# Mutations in a minibinder against an Arthrobacter DUF3168 protein

The target was a DUF3168 domain-containing protein from an unclassified Arthrobacter.

Target sequence: MSAQDTLLAMVKAAIPSVTVYDGIITDKEDSLPARYAVLYAPPGLAVAGDVGVTATGRHYDWSITFVAAAPDVHNAAELRWQVQWAQQRVRDYLTARKLTVGGQKIEHVHAELPGRDEQIPARVVLYASDKYRALT

Starting minibinder: GRRFVFVFDNGSLSDTELAAAIADAKDFARDYAARFASAGDEITLRITYRDENGNPVEIDIPVPVNVVQ

This is the structural model for those sequences.
């Protein structure tokens, strides 16, 4: 299992009520969930033999973008909270864990404040990205 | 009071994954209600997914709104 596969599984486990995409949103625009996240991770480390991801002594950095949408602007402050709720759930889950056996706990580097994506006029959409790091 | 429907769209879910998704959606709703809900508000969780046979499923779960007296 690659580092990317491991991360995807961890993020899905942290927020099982939220759709998590692996780098590319695979649903049609008109069927996008009200809440979703996108994992942007570089290609994972190759796994030798049948053993899972092992410590390599390298930095591995990734980001996660969290999105929440509503049909109108009356929920903007509550919608911002929905983005922040997901950010915190994933942060709590990942920072309690390691990416590799023998590595260090995953580090939360940065969380953006939620902002509005005004290029989607049919929906109020807020999003924010978090950056993470692991010494693998 | 306001009526809230929170839609949680999923792909295919096993029974175990569905249980986890429901539990997480309930956590979301309780946290939301504690922060934003008022007396008279109604919250419904709408969970959509595909079952093991590929059939679309939609579940509505009401969430009690408890407010400080």
């Amino acid at each position: 299992m690659s580092a990317q596969d491991t991360l995807l599984a961890m993020v899905k486990a942290a927020i099982p009520s939220v759709t998590v995409y692996d780098g590319i949103i695979t649903d049609k625009e008109d069927s996008l969930p009200a809440r979703y996240a996108v994992l942007y991770a570089p290609p994972g480390l190759a796994v030798a033999g049948d053993v899972g991801v092992t410590a390599t002594g390298r930095h591995y950095d990734w980001s996660i973008t969290f999105v929440a949408a509503a049909p109108d602007v009356h929920n903007a402050a509550e919608l911002r909270w929905q983005v922040q709720w997901a950010q915190q759930r994933v942060r709590d889950y990942l920072t309690a864990r390691k990416l590799t056996v023998g590595g260090q706990k995953i580090e939360h580097v940065h969380a953006e404040l939620p902002g509005r994506d005004e290029q989607i006029p049919a929906r109020v959409v807020l999003y924010a990205s978090d950056k993470y790091r692991a010494l693998t | 009071g306001r009526r809230f429907v929170f839609v949680f769209d999923n792909g295919s879910l096993s029974d175990t994954e569905l249980a986890a998704a429901i539990a997480d959606a309930k956590d979301f709703a309780r946290d939301y209600a504690a922060r934003f809900a008022s007396a008279g508000d109604e919250i419904t969780l709408r969970i959509t997914y595909r079952d093991e046979n590929g059939n679309p499923v939609e579940i509505d779960i009401p969430v009690p709104v408890n407010v400080v007296q």

All structures and outcomes were computed rather than measured, and may not reflect real binding.

## Round 1: F36L

The prediction placed F36L far below the parent, which was the starting design. Binder Phe36, in the first helix, had rested against target Glu78 and Trp81. Leucine is hydrophobic but lacks a flat aromatic face, and the variant could not be positioned reliably.

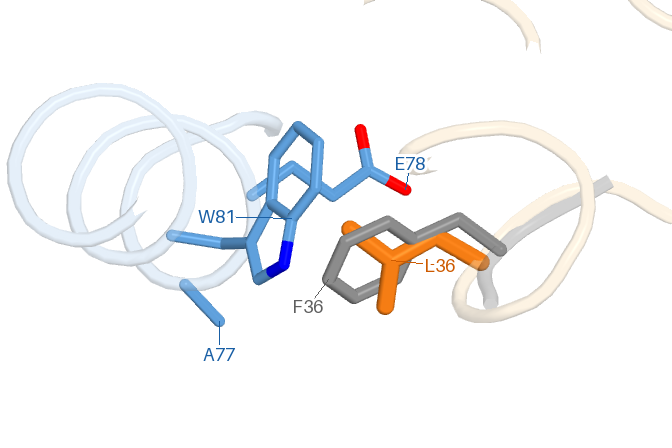
F36L overlaid on the parent's pose, with the old side chain gray, the new one orange and target Ala77, Glu78 and Trp81 blue. Each close-up shows one of several predicted models, with close polar atoms joined by dashes; the discussion ignores those that don't recur across predictions.

## Round 2: A20D

A20D seemed to leave predicted binding about unchanged. Both alanine and aspartate at this helical binder position touched target Pro16, suggesting room for a small charged group. The parent was kept.

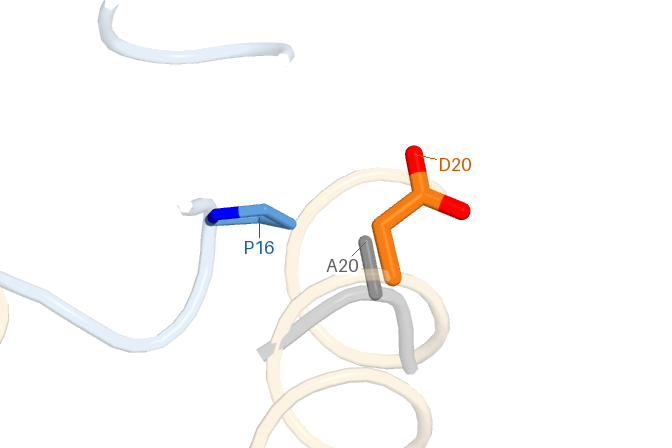
A20D beside target Pro16.

## Round 3: F36N

The F36N variant was expected to bind much more weakly than the parent. No dependable complex emerged. A small polar amide was probably a poor substitute for the binder's ring against target Glu78 and Trp81.

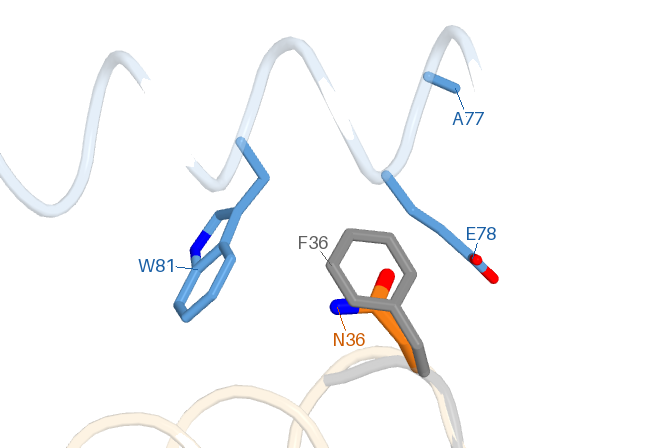
F36N overlaid on the parent's pose near target Ala77, Glu78 and Trp81.

## Round 4: F28V

F28V amounted to a large loss in predicted binding. Binder Phe28, also in the first helix, had nestled among target Arg35, Trp81, Gln82 and Trp85. Valine was presumably too short to fill that space, and the binding mode became uncertain.

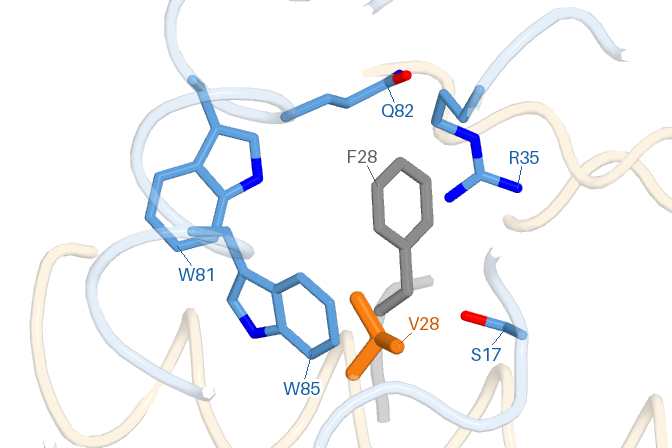
F28V with target Ser17, Arg35, Trp81, Gln82 and Trp85.

## Round 5: D9V

D9V was predicted to be roughly level with the parent, which was retained. In the binder's first strand, valine kept the aspartate's contact with target Pro33 and its backbone hydrogen bond to target Thr19, a bond that needs no particular side chain.

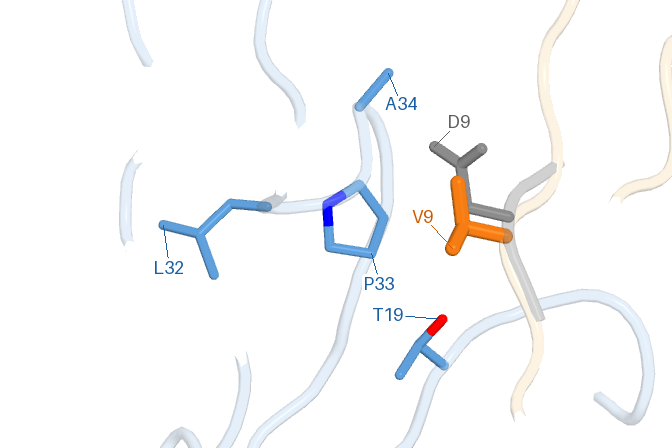
D9V near target Thr19, Leu32, Pro33 and Ala34.

## Round 6: F28K

The F28K change appeared to hurt modelled binding severely, leaving no trustworthy pose. Lysine removed the binder's ring from the site lined by target Trp81 and Trp85, and its positive charge may have been unwelcome near target Arg35.

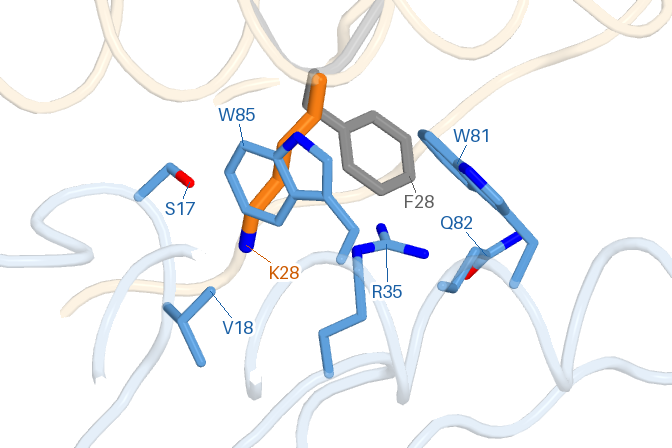
F28K overlaid on the parent's pose among target Ser17, Val18, Arg35, Trp81, Gln82 and Trp85.

## Round 7: F36Y

Weaker binding than the parent's was predicted for F36Y. The binder's tyrosine still lay against target Glu78 and Trp81, so the contacts did not explain the decline. It cost less than leucine or asparagine had, consistent with a preference for an aromatic ring, ideally without a hydroxyl.

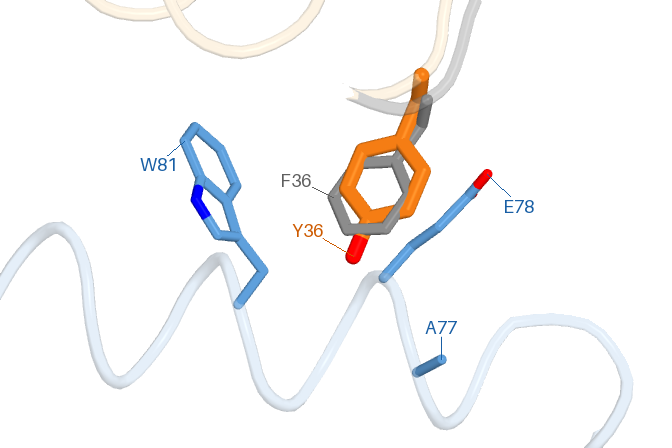
F36Y beside target Ala77, Glu78 and Trp81.

## Round 8: F28Y

On the computed evidence, F28Y was a loss for binding. The binder's ring stayed against target Trp81, Gln82 and Trp85 but no longer met target Arg35. The added hydroxyl may have shifted it within a site better shaped for phenylalanine.

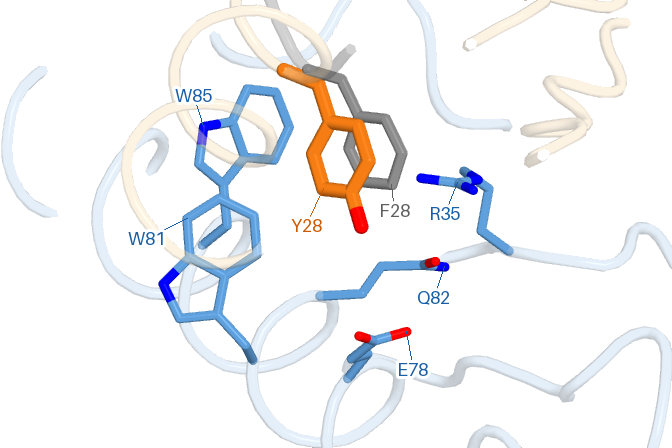
F28Y with target Arg35, Glu78, Trp81, Gln82 and Trp85.

## Round 9: A21V

Modelling put A21V far above the parent, and the variant became the new parent. Like alanine, valine at this helical binder position only grazed target Pro16 and Ser17, while binder Asp9 lost contact with target Pro33. Extra hydrophobic bulk may have suited the edge of this target loop, but the contacts did not account for so large a gain.

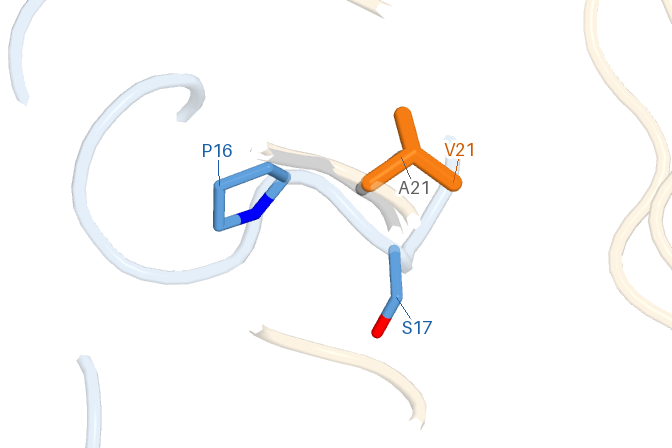
A21V next to target Pro16 and Ser17.

## Round 10: F28M

F28M seemed to impair predicted binding greatly relative to the A21V parent. Methionine reached the same target residues as phenylalanine: Arg35, Trp81, Gln82 and Trp85. Binder Phe8 gained contact with target Arg35, but binder Asp27 and Asp31 lost their packing against target Arg89 and Trp85, respectively. A flexible chain apparently could not replace a rigid ring.

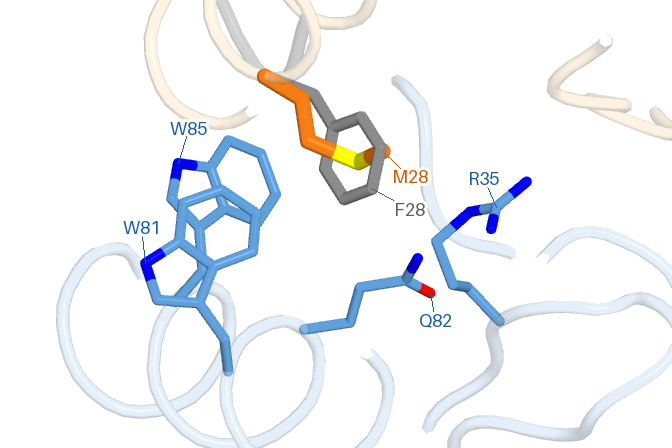
F28M among target Arg35, Trp81, Gln82 and Trp85.

## Round 11: D24L

The D24L variant was expected to bind far more weakly and had no reliable placement. From the binder's first helix, Asp24 had contacted target Ile15, Pro16 and Ser17, hydrogen-bonded to the backbone and side chain of Ser17, and formed a salt bridge with target Arg89. Leucine's side chain could supply none of these polar interactions.

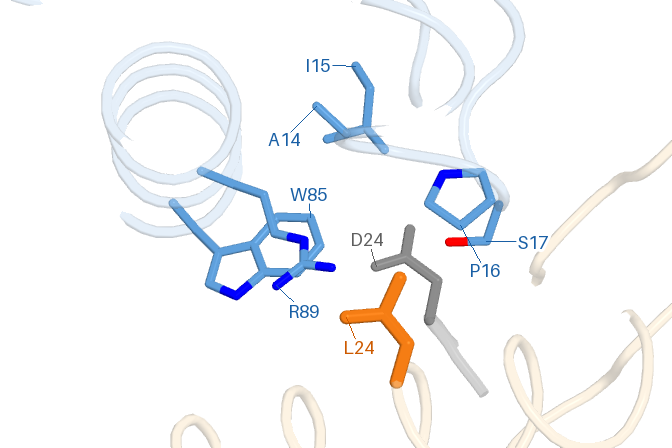
D24L with target Ala14, Ile15, Pro16, Ser17, Trp85 and Arg89.

## Round 12: F6E

F6E represented a major setback for computed binding. Binder Phe6, in the first strand, had only brushed target Arg35 and Gln82. Glutamate formed a salt bridge with that arginine, while binder Asp27 stopped packing against target Arg89. The phenylalanine may have supported the binder's own fold, a role the new charge pair could not replace.

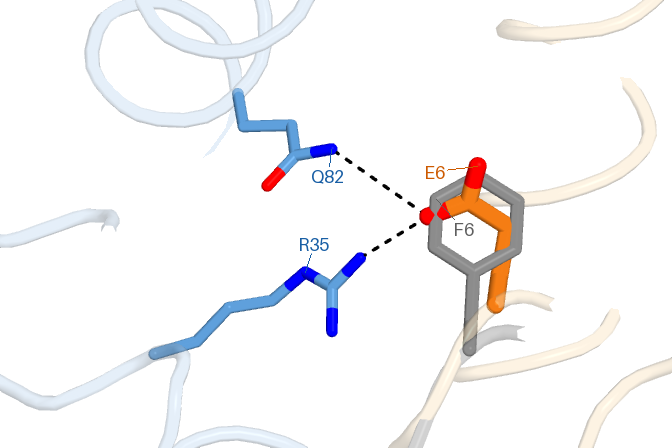
F6E near target Arg35 and Gln82.

## Round 13: A25G

The prediction ranked A25G below the parent. This binder position made only marginal contact with target Ser17 before and after. Since glycine tends to destabilize helices, the cost may have arisen within the binder.

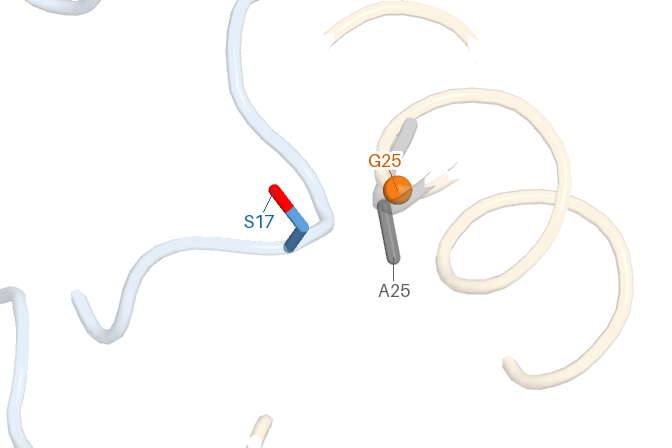
A25G beside target Ser17.

## Round 14: D31K

D31K appeared to weaken predicted binding. Binder Asp31, in the first helix, had touched target Trp81 and Trp85 and hydrogen-bonded to the latter; lysine, which cannot accept that bond, touched only Trp81. Binder Asp27 also lost its packing on target Arg89. Gains between binder Arg2, Phe8 and Val21 and target Glu78, Arg35 and Ser17, respectively, evidently did not compensate.

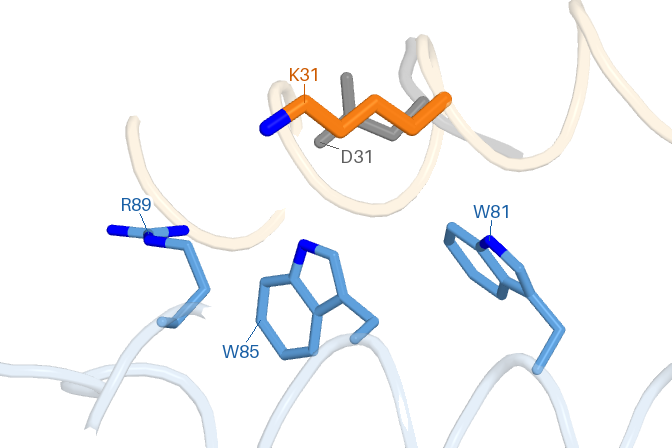
D31K with target Trp81, Trp85 and Arg89.

## Round 15: F8M

Much weaker binding was predicted for F8M. Methionine in the binder's first strand preserved the contact that Phe8 had made with target Ser17, although binder Asp27 no longer packed against target Arg89. The local contacts offered little explanation; the ring's shape may have helped hold the strand in place.

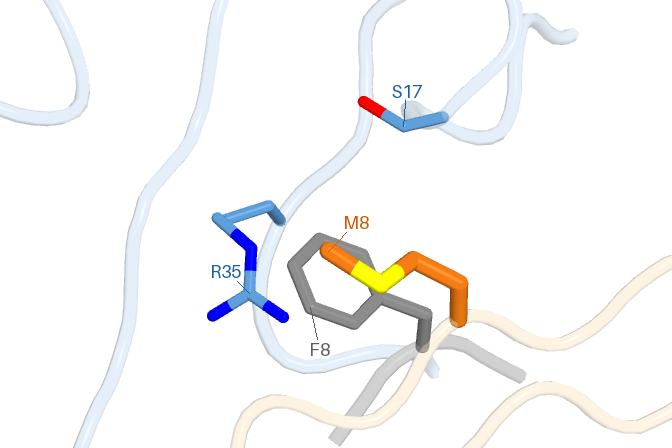
F8M near target Ser17 and Arg35.

## Round 16: F8Y

F8Y counted as a loss in modelled binding. Tyrosine kept the contact with target Ser17, and binder Val21 settled against that serine too, but the backbone hydrogen bond from binder Asp9 to target Thr19 disappeared. Accommodating the hydroxyl may have displaced the strand.

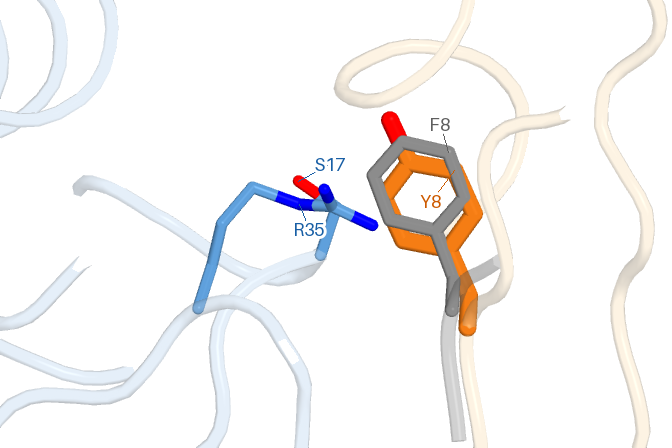
F8Y near target Ser17 and Arg35.

## Round 17: Y32F

Modelling placed Y32F above the parent, and it was carried forward alongside A21V. This helical binder position gave up its hydrogen bond to target Glu78 but kept its ring against Glu78 and Trp81. Binder Arg2 gained a salt bridge with Glu78, and binder Phe36 reached target Ala77. Removing the hydroxyl may have freed the glutamate to pair with the arginine.

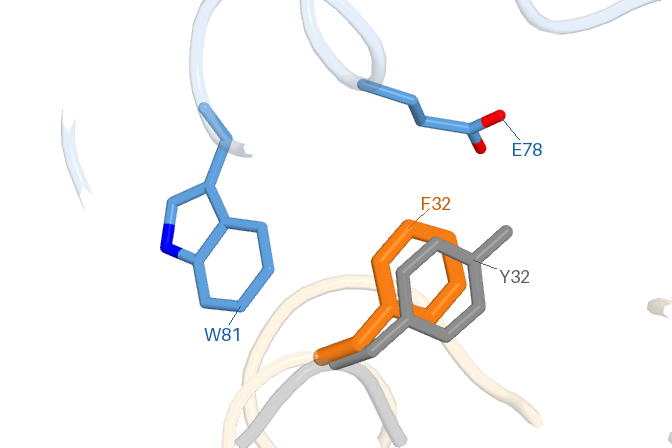
Y32F against target Glu78 and Trp81.

## Round 18: D24I

D24I seemed to damage predicted binding heavily relative to the A21V+Y32F parent. As with leucine, the pose could not be established with confidence. Both results suggested that target Ser17 and Arg89 needed the binder's carboxylate, which hydrophobic bulk could not replace.

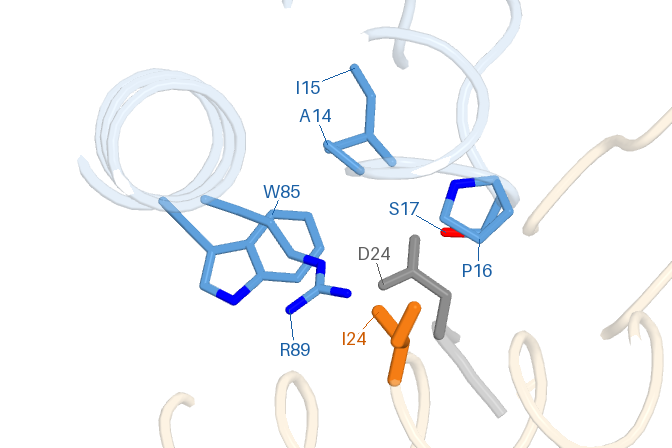
D24I with target Ala14, Ile15, Pro16, Ser17, Trp85 and Arg89.

## Round 19: F8T

The F8T variant was expected to bind more weakly than the parent. Threonine kept the contact with target Ser17 and added a hydrogen bond to its backbone. However, binder Val7 lost its backbone hydrogen bond to target Arg35, and binder Asp27 and Asp31 lost their packing on target Arg89 and Trp85. Every replacement of Phe8 had thus disturbed contacts elsewhere, suggesting that it helped align the binder.

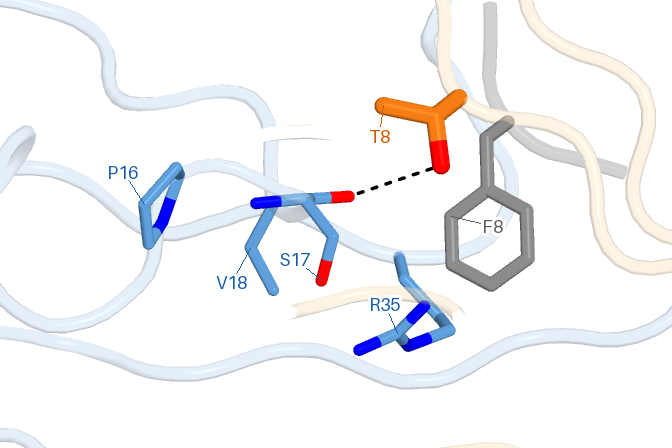
F8T with target Pro16, Ser17, Val18 and Arg35.

## Final design

The best design was A21V+Y32F. It was predicted to bind far better than the starting design, with a confidently modelled interface in which binder Val21 rested against target Pro16.

Final sequence: GRRFVFVFDNGSLSDTELAAVIADAKDFARDFAARFASAGDEITLRITYRDENGNPVEIDIPVPVNVVQ

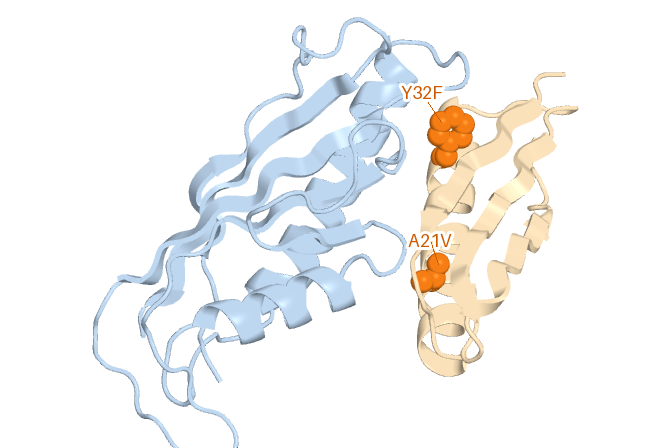
The final complex, with the target pale blue, the binder pale orange and the side chains changed by A21V+Y32F as orange spheres.

## What the predictions favored at this target

The predictions favored phenylalanines at binder positions 28, 32 and 36, covering the target helix that carries Glu78, Trp81, Gln82 and Trp85. Tyrosine was inferior at each, and the non-aromatic residues tried at 28 and 36 were much worse.

Beside this aromatic patch, they favored Asp24 on the binder for target Ser17 and Arg89, and Asp31 for target Trp85. Hydrophobic replacements at 24 and lysine at 31 were unfavorable. Binder Asp27 and Arg2 formed salt bridges with target Arg89 and Glu78, although neither position was varied.

Near target Pro16 and Ser17, valine was preferred to alanine at binder position 21, and alanine to glycine at 25. In the binder's first strand, where Val7 made a backbone hydrogen bond to target Arg35, the predictions favored keeping Phe6 and Phe8, even over replacements that added a salt bridge or hydrogen bond. Binder positions 9 and 20 each tolerated the substitution tried.